Biochemist: The target is a cupin domain-containing protein from Actinomycetes, possibly just one domain of it: MVMSTNAVETLRYTKIETTADGGSAFVDGRIELSVREVATGVIPQAVGELASGGALFVRSGEFDSAPHTAPARQWVVMLRGSVEVTVTSGEKRVFAPGDLLLAADVDGLGHRTATLGDPPFEALYIAAPEEASAPAVPE

The starting design is an 82-residue minibinder: QRLSRRERLRDFILRQVRFLARQAGRPDDDRFYRLFLERGLNYFLDSFLEGDYSEEQIARYLERFFDRYFGRRSGDDRAAEI

Predicted complex (target, then binder):
């Protein structure tokens, strides 16, 4: 008999947000995954939902951007190559293929992004409109 | 006294931002302008020095950056930037 519901799988992501003073900062986020049968006869899988809109695929060469705000609130999924993001405190984080980022600093001083290593650099940018709160944790 | 490269670029950035604020009709106590002076100036300066930007490149970046803040931002455009 299983009495515990505390074993929760999560999808981790990094959020870039505008701080109250107008700077930018990293915030660690999590999306809970629910184990469910996604189709009849398929072994249950851990499933999470991302509130999202359309997506844009981008391939680029090397770049080192000046400080900029996110053009819109969006998920960024790194597919190839790595980038280093710097926020206003000077803190840096590296995002490599498979990493999930939520760029949400649409105002304020913004952040800086620079490529690391050899091209090409590839990512999906998926619209993430600001709407309902994150899904409630199942009781 | 002779100014260092950093001090010359700092002065350049200040002149450019002051020009942009005045062009947009912003008062000296504009909240974002003051945020830039208090917190953003060294952050932007460090970024430009690390990236080895020319003054022309810096002026263009500052114009685009402050236009998004001082001007109306297009809600229909999606840009491929992190």

Where do they meet?

Structural biologist: Binder helices 2 and 3 and the tail lie against the target's Asp64 to Pro71 stretch, its strand running into Thr88, its Val106 to Thr113 segment, and the loop at Asp21. All structures and binding changes here come from a prediction model, with nothing measured in the lab.

Biochemist: Each trial modifies the running best, initially the starting design. What comes of changing the binder's leucine 45 to alanine?

Structural biologist: Predicted affinity is about the same. Neither side chain at this helix 2 position keeps steady contact with the target, which may explain the tolerance, although binder Ser47 loses its packing against target Arg112. The running best stays.

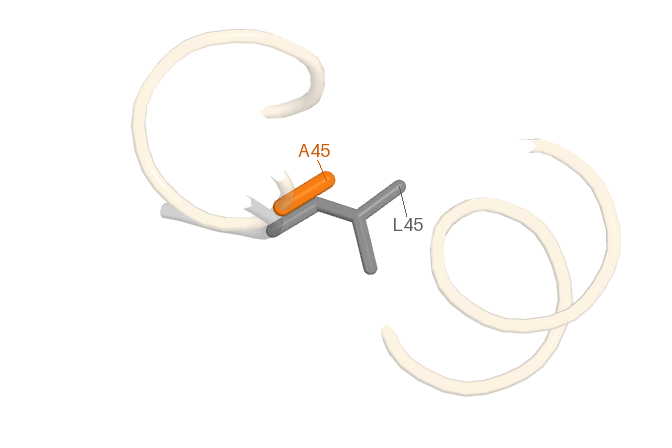
Leucine 45 to alanine, with no target residue near enough to draw; close-ups show old side chains in gray, new ones in orange and target residues in blue. These views use one predicted model apiece and draw its polar contacts as dashes; the discussion ignores those that don't recur across predictions.

Biochemist: And arginine 39 to tyrosine with phenylalanine 48 to lysine?

Structural biologist: That is expected to be a much weaker binder, with no reliable placement. In helix 2, Arg39 has a salt bridge to the target's Asp21 and a hydrogen bond to its Thr88, while Phe48 rests against its Ala66. Removing that charge or putting a new one at a nonpolar contact could each be responsible. Both are dropped.

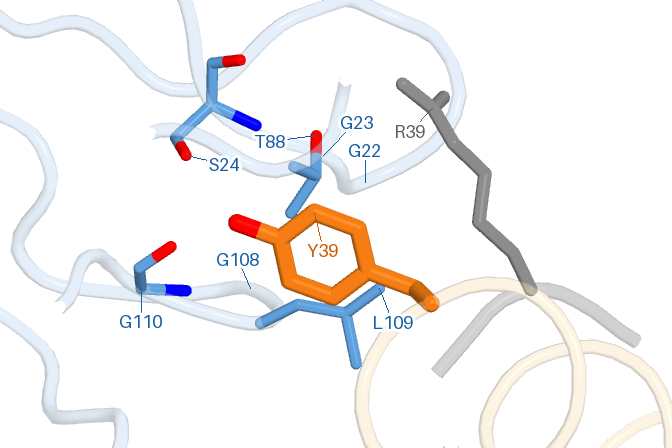
Arginine 39 to tyrosine, laid onto the earlier design's pose, near target Gly22, Thr88 and Leu109.

Biochemist: What about leucine 35 to isoleucine plus glutamate 50 to alanine?

Structural biologist: Predicted affinity is lower, and the model is unsure where the binder sits. Leu35 in helix 2 lies against the target's Gly22 and Leu109, and isoleucine branches differently. Alanine also cannot make Glu50's salt bridge to target Arg112. The effects are inseparable here, and neither replacement is kept.

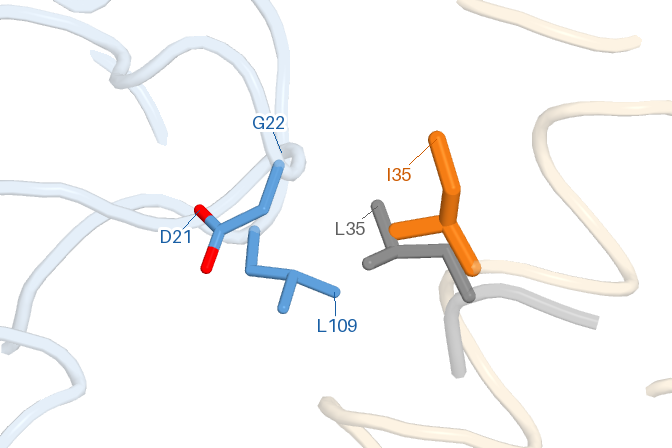
Leucine 35 to isoleucine beside target Asp21, Gly22 and Leu109.

Biochemist: In helix 3, how do arginine 68 to lysine and phenylalanine 70 to tyrosine fare together?

Structural biologist: The pair is expected to make a stronger binder and becomes the running best. Lys68 retains arginine's hydrogen bonds to the target's Thr69 and Ala70 backbone, and also reaches its Val106 backbone. Position 70 has no steady target contact either way. Binder Tyr53 gains packing against target Ala66, while binder Phe32 loses it at Gly108. The new hydrogen bond may help, but neither replacement is tested alone.

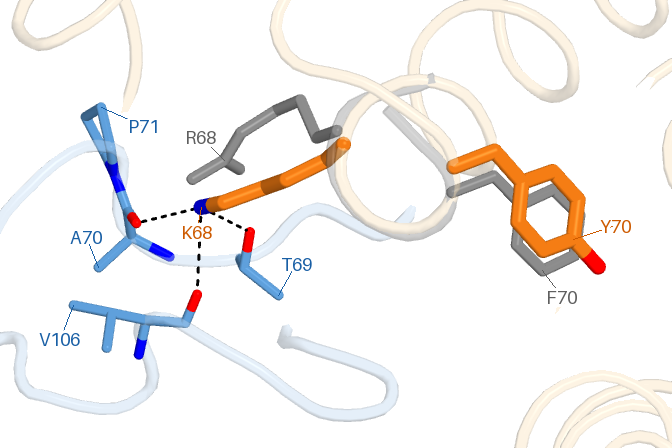
Arginine 68 to lysine and phenylalanine 70 to tyrosine, with target Thr69, Ala70, Pro71 and Val106.

Biochemist: Suppose we change phenylalanine 44 to methionine.

Structural biologist: It is less likely to bind, by the model, and its placement becomes uncertain. Phe44 in helix 2 sits against the target's Pro67. Aromatic rings stack well with proline, and flexible methionine probably offers a poorer surface despite being hydrophobic. Phe44 stays.

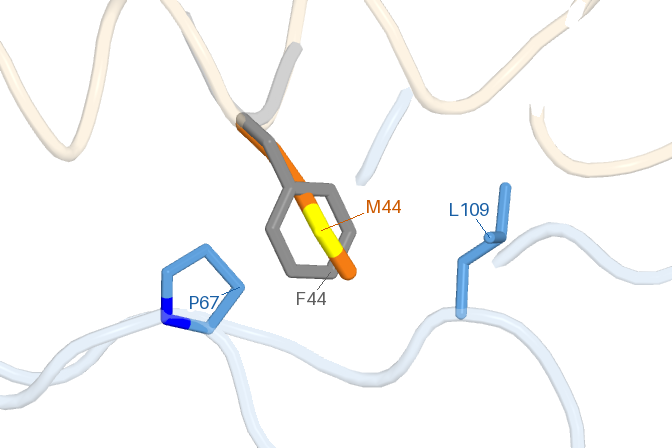
Phenylalanine 44 to methionine near target Pro67 and Leu109.

Biochemist: And glutamate 50 to serine?

Structural biologist: Predicted affinity is lower. Glu50 in helix 2 both lies along the target's Arg112 and pairs with its charge, whereas serine offers only a hydrogen bond. Binder Tyr53 also loses its packing against Ala66. A short, neutral side chain seems an incomplete substitute, so glutamate remains.

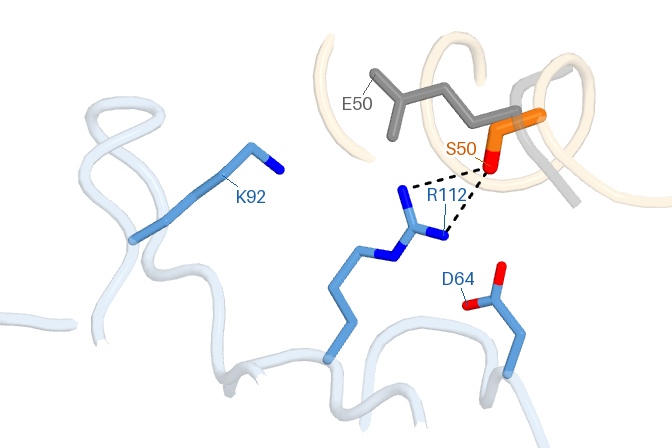
Glutamate 50 to serine with target Asp64, Lys92 and Arg112.

Biochemist: What happens with glycine 40 to isoleucine and tyrosine 69 to glutamine?

Structural biologist: The design is far less likely to bind, by the model, which cannot settle on an arrangement. Gly40 in helix 2 just grazes the target's Leu109, so isoleucine might crowd it. Tyr69 in helix 3 covers target Asp107 and Gly108 and hydrogen bonds to the Gly108 backbone, a fit glutamine may not reproduce. Either could matter, and both are discarded.

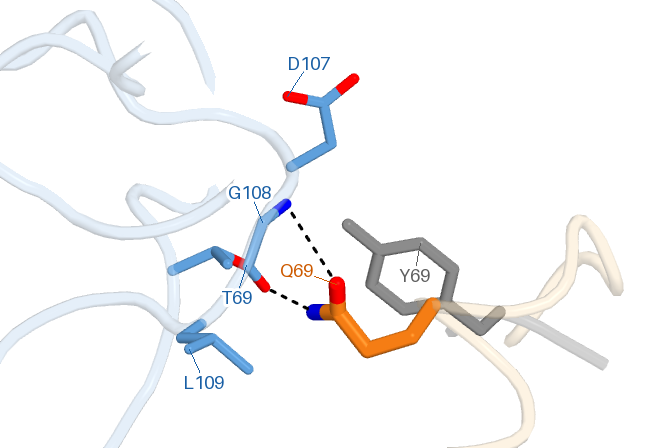
Tyrosine 69 to glutamine near target Thr69, Asp107, Gly108 and Leu109.

Biochemist: At the very end of the binder, what about isoleucine 82 to asparagine?

Structural biologist: Predicted affinity is essentially unchanged. Ile82 nestles against the target's Val76 and Tyr125, and its backbone hydrogen bonds to His68 and Thr113. Asparagine holds no steady contact, and the pose shifts. The contacts don't explain why that costs so little, though the tail may be dispensable. The running best stands.

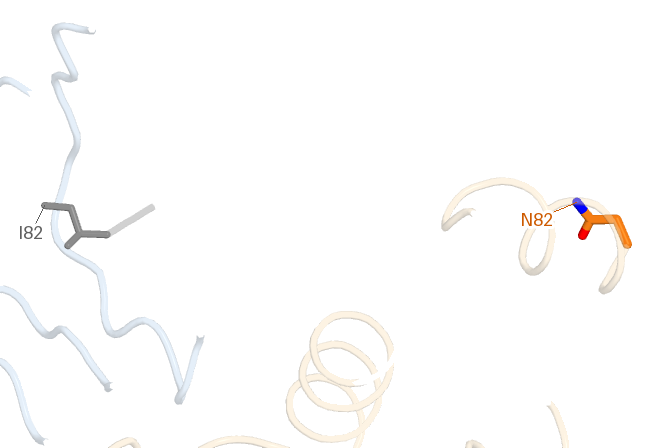
Isoleucine 82 to asparagine, with the old binder laid onto the new pose and no target residue near enough to draw.

Biochemist: How about leucine 35 to histidine with phenylalanine 36 to leucine?

Structural biologist: Predicted affinity is much lower, with no dependable pose. Histidine brings a polar ring to where Leu35 meets the target's Gly22 and Leu109. Phe36 only brushes Leu109, but might support the binder's own fold. Neither is isolated, and neither goes forward.

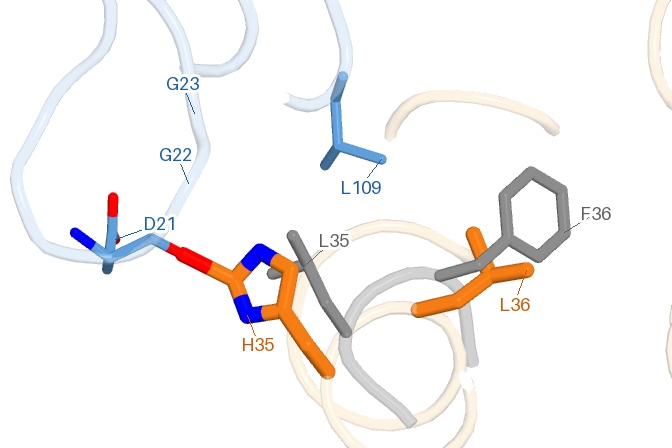
Leucine 35 to histidine and phenylalanine 36 to leucine, with target Asp21, Gly22, Gly23 and Leu109.

Biochemist: And phenylalanine 32 to tyrosine?

Structural biologist: That is expected to be a weaker binder. Phe32 in helix 2 now makes only glancing contact with the target's Gly108, and tyrosine has no steady contact. Farther along, binder Phe48 comes away from Ala66. The hydroxyl may nudge the helix, though the local contacts explain little. Phe32 is retained.

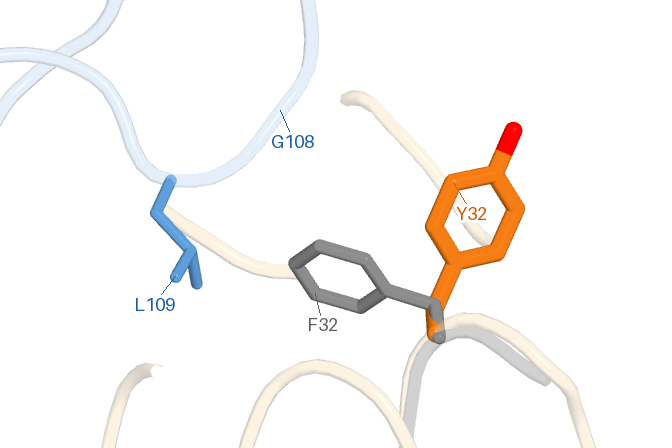
Phenylalanine 32 to tyrosine near target Gly108 and Leu109.

Biochemist: What does serine 47 to aspartate do?

Structural biologist: It makes the design much less likely to bind, by the model, and leaves its position unresolved. Ser47 in helix 2 tucks against the target's Pro67 and Arg112. Although aspartate could in principle pair with arginine, this spot is probably too tight or too sheltered from water for a carboxylate. Serine stays.

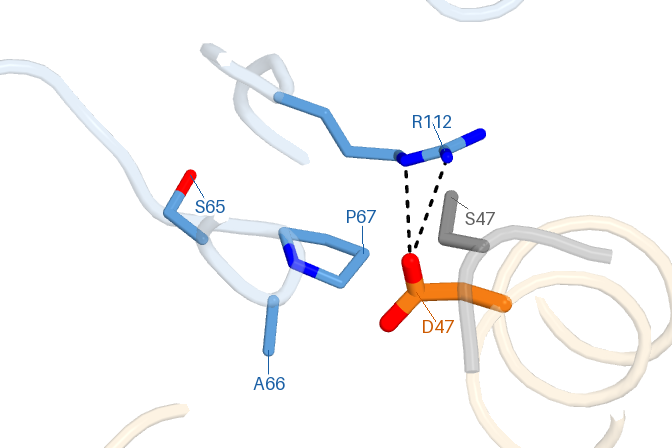
Serine 47 to aspartate among target Ser65, Ala66, Pro67 and Arg112.

Biochemist: One helical turn earlier, what about tyrosine 43 to phenylalanine?

Structural biologist: Predicted affinity is much higher, and this becomes the running best. Tyr43 lies against the target's Pro67, Val87 and Thr88 and hydrogen bonds to the backbone of Thr86, Gly110 and Arg112. Phenylalanine gives up those bonds but keeps the packing and extends it to Thr86, Gly110 and His111. Presumably the ring seats better without its hydroxyl. A buried hydrogen bond does not always repay the cost of stripping water from a polar group.

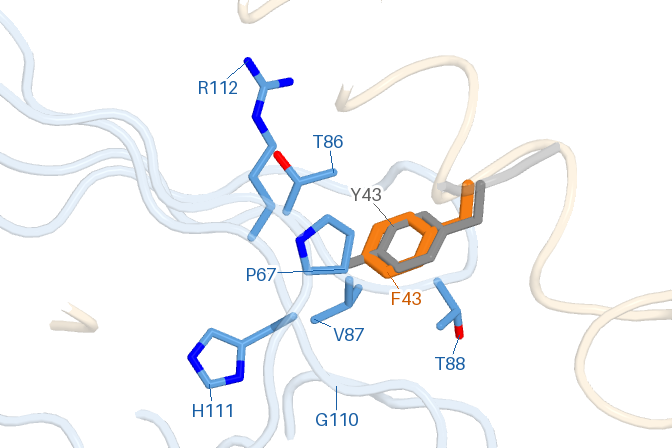
Tyrosine 43 to phenylalanine among target Pro67, Thr86, Val87, Thr88, Gly110, His111 and Arg112.

Biochemist: With Phe43 in place, how does serine 47 to aspartate fare?

Structural biologist: Again it is expected to be a far weaker binder, and the model cannot place it with confidence. Ser47 here sits against the target's Pro67. The same result in both backgrounds suggests that aspartate's size or charge suits this position poorly, so it is dropped.

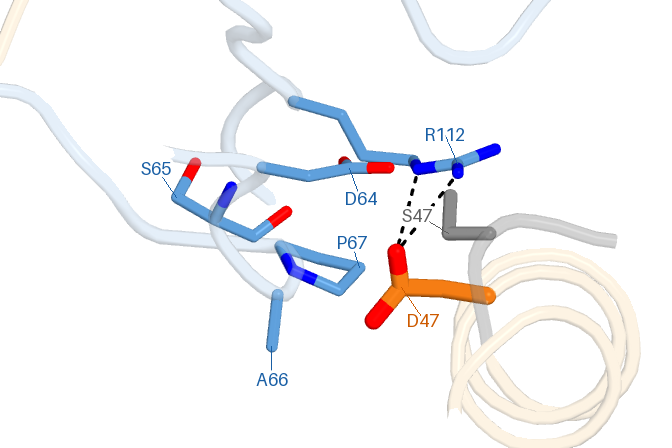
Serine 47 to aspartate with target Asp64, Ser65, Ala66, Pro67 and Arg112.

Biochemist: And arginine 78 to isoleucine, in the tail?

Structural biologist: Predicted affinity is lower. Arg78 leans on the target's Pro71, while isoleucine only skims Leu56. Binder Ile82 gains a backbone hydrogen bond to Thr113, which apparently doesn't compensate. Arginine's longer reach may suit this loop, and it remains.

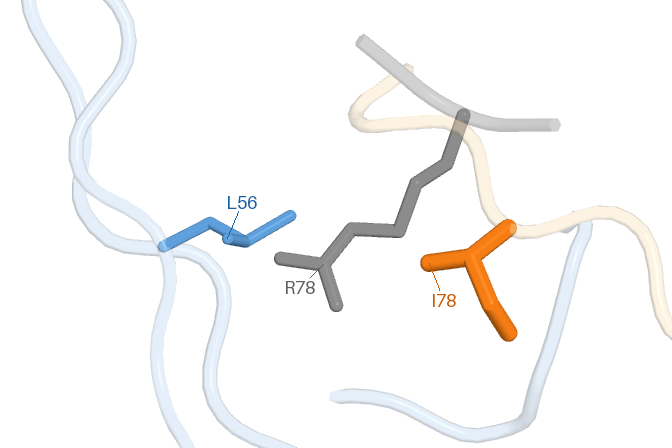
Arginine 78 to isoleucine near target Leu56, with the old binder laid onto the new pose.

Biochemist: What follows from glutamate 50 to tryptophan?

Structural biologist: A much lower predicted affinity. In the running best, Glu50 forms salt bridges with the target's Lys92 and Arg112. Tryptophan loses them and rests against Asp64 instead. Binder Tyr53 loses its hydrogen bond to the Asp64 backbone and its packing against Ala66, although binder Phe32 regains Gly108. Together with the serine trial, this suggests the negative charge matters. Glu50 stays.

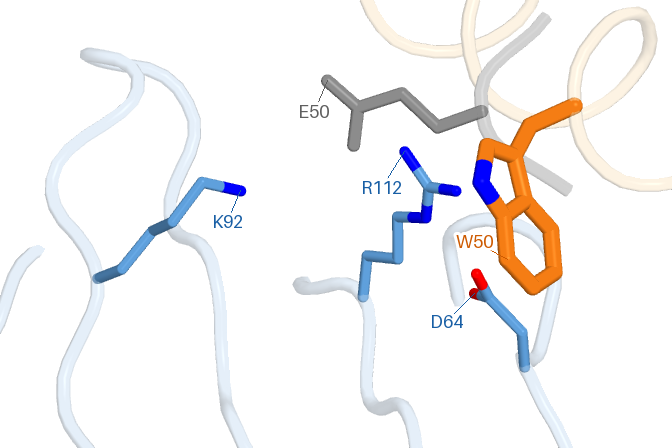
Glutamate 50 to tryptophan beside target Asp64, Lys92 and Arg112.

Biochemist: And tyrosine 61 to tryptophan, in helix 3?

Structural biologist: This is more likely to bind, by the model, and is carried forward as the running best. Tyr61 touches the target's Ala66 and hydrogen bonds to its backbone. Tryptophan spans Ser65 and Ala66 and bonds to the Pro67 backbone instead, while binder Ile82 gains a backbone hydrogen bond to Thr113. The larger ring probably covers this stretch better while still supplying a hydrogen bond donor.

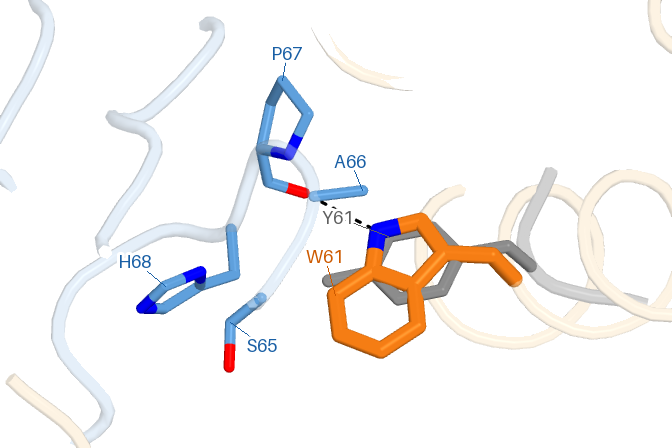
Tyrosine 61 to tryptophan along target Ser65, Ala66, Pro67 and His68.

Biochemist: What about glycine 51 to alanine together with phenylalanine 65 to histidine?

Structural biologist: The pair is expected to give a much weaker binder. Position 51 in helix 2 just brushes the target's Asp64 and Arg112 either way. Phe65 in helix 3 presses against target His68 and Leu109, whereas histidine makes only light contacts there. Binder Phe44 picks up Leu109, but Ser47, Tyr53 and Trp61 lose contacts with the target's Arg112, Asp64 and Ser65, respectively. This trial cannot apportion the blame, and both are dropped.

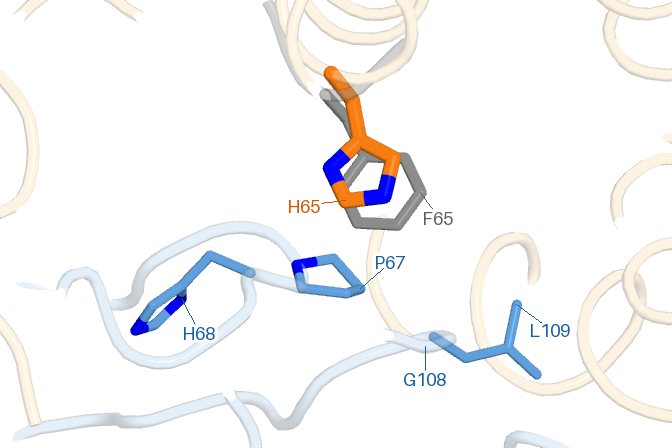
Phenylalanine 65 to histidine near target Pro67, His68, Gly108 and Leu109.

Biochemist: And phenylalanine 43 to lysine?

Structural biologist: By the model it is far less likely to bind, and no convincing pose emerges. Phe43 fills the pocket lined by the target's Pro67, Thr86 to Thr88, Gly110 and His111. Lysine would remove the ring and bury a positive charge near Arg112. Like the comparison with tyrosine, this points to a preference for nonpolar contact. Phe43 stays.

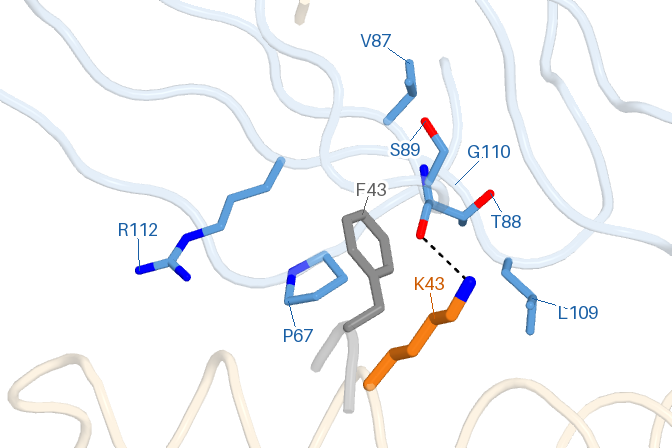
Phenylalanine 43 to lysine among target Pro67, Val87, Thr88, Leu109, Gly110 and Arg112.

Biochemist: How does phenylalanine 65 to histidine do on its own?

Structural biologist: Predicted affinity is much lower. Histidine holds no steady contact where Phe65 meets the target's His68 and Leu109. Binder Trp61 trades packing against Ser65 for Pro67, and binder Glu81 comes off His68 and Pro71. So this replacement is enough for a large predicted loss without Ala51, probably because the smaller, polar ring fills the patch poorly. It is not kept.

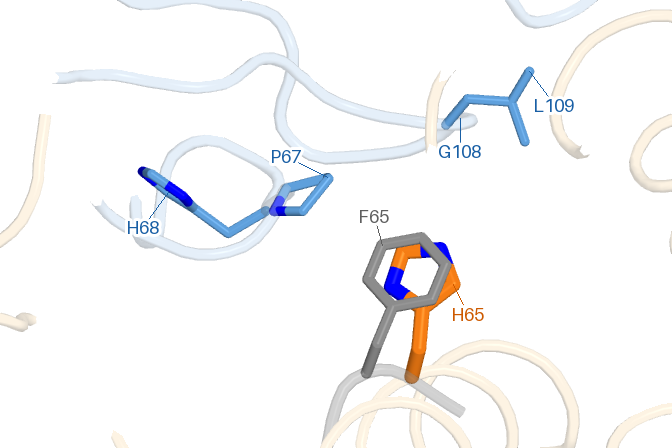
Phenylalanine 65 to histidine alone, with target Pro67, His68, Gly108 and Leu109.

Biochemist: Which design is best overall?

Structural biologist: The one combining tyrosine 43 to phenylalanine, tyrosine 61 to tryptophan, arginine 68 to lysine and phenylalanine 70 to tyrosine. Its predicted affinity is much higher than the starting design's, and the model is confident of the interface. Its sequence is: QRLSRRERLRDFILRQVRFLARQAGRPDDDRFYRLFLERGLNFFLDSFLEGDYSEEQIARWLERFFDKYYGRRSGDDRAAEI

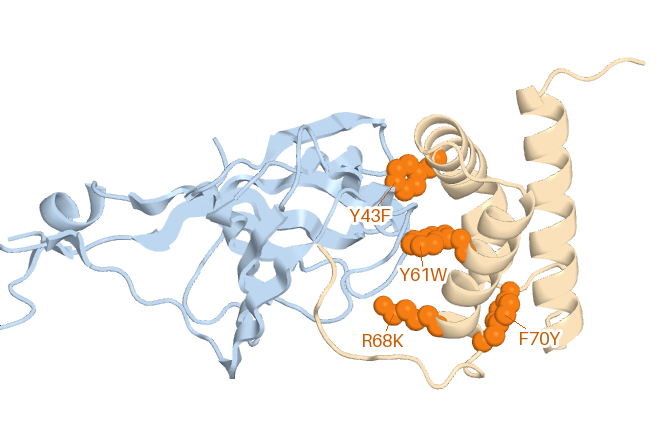
The whole final complex, with the target pale blue, the binder pale orange and side chains that differ from the start as orange spheres.

Biochemist: So what does this target want from a binder?

Structural biologist: The predictions favor aromatic rings around the target's Ser65 to His68 stretch. That means phenylalanine at binder position 43 in the pocket between Pro67 and Val87, phenylalanine at 44 against Pro67, tryptophan at 61 over Ser65 and Ala66, and phenylalanine at 65 against His68 and Leu109. They also favor a small, neutral serine at 47 and glutamate at 50, facing target Lys92 and Arg112.

The binder's Leu35, Arg39, Phe48, Lys68 and Tyr69 add packing and polar contacts, but are changed only in pairs, so their individual worth is uncertain. Positions 45 and 82 tolerate the replacements tried.

The predictions argue against a hydroxyl or positive charge at 43, methionine at 44, aspartate at 47, losing the charge at 50 and histidine at 65. Toward the edges, they prefer phenylalanine to tyrosine at 32 and arginine to isoleucine at 78.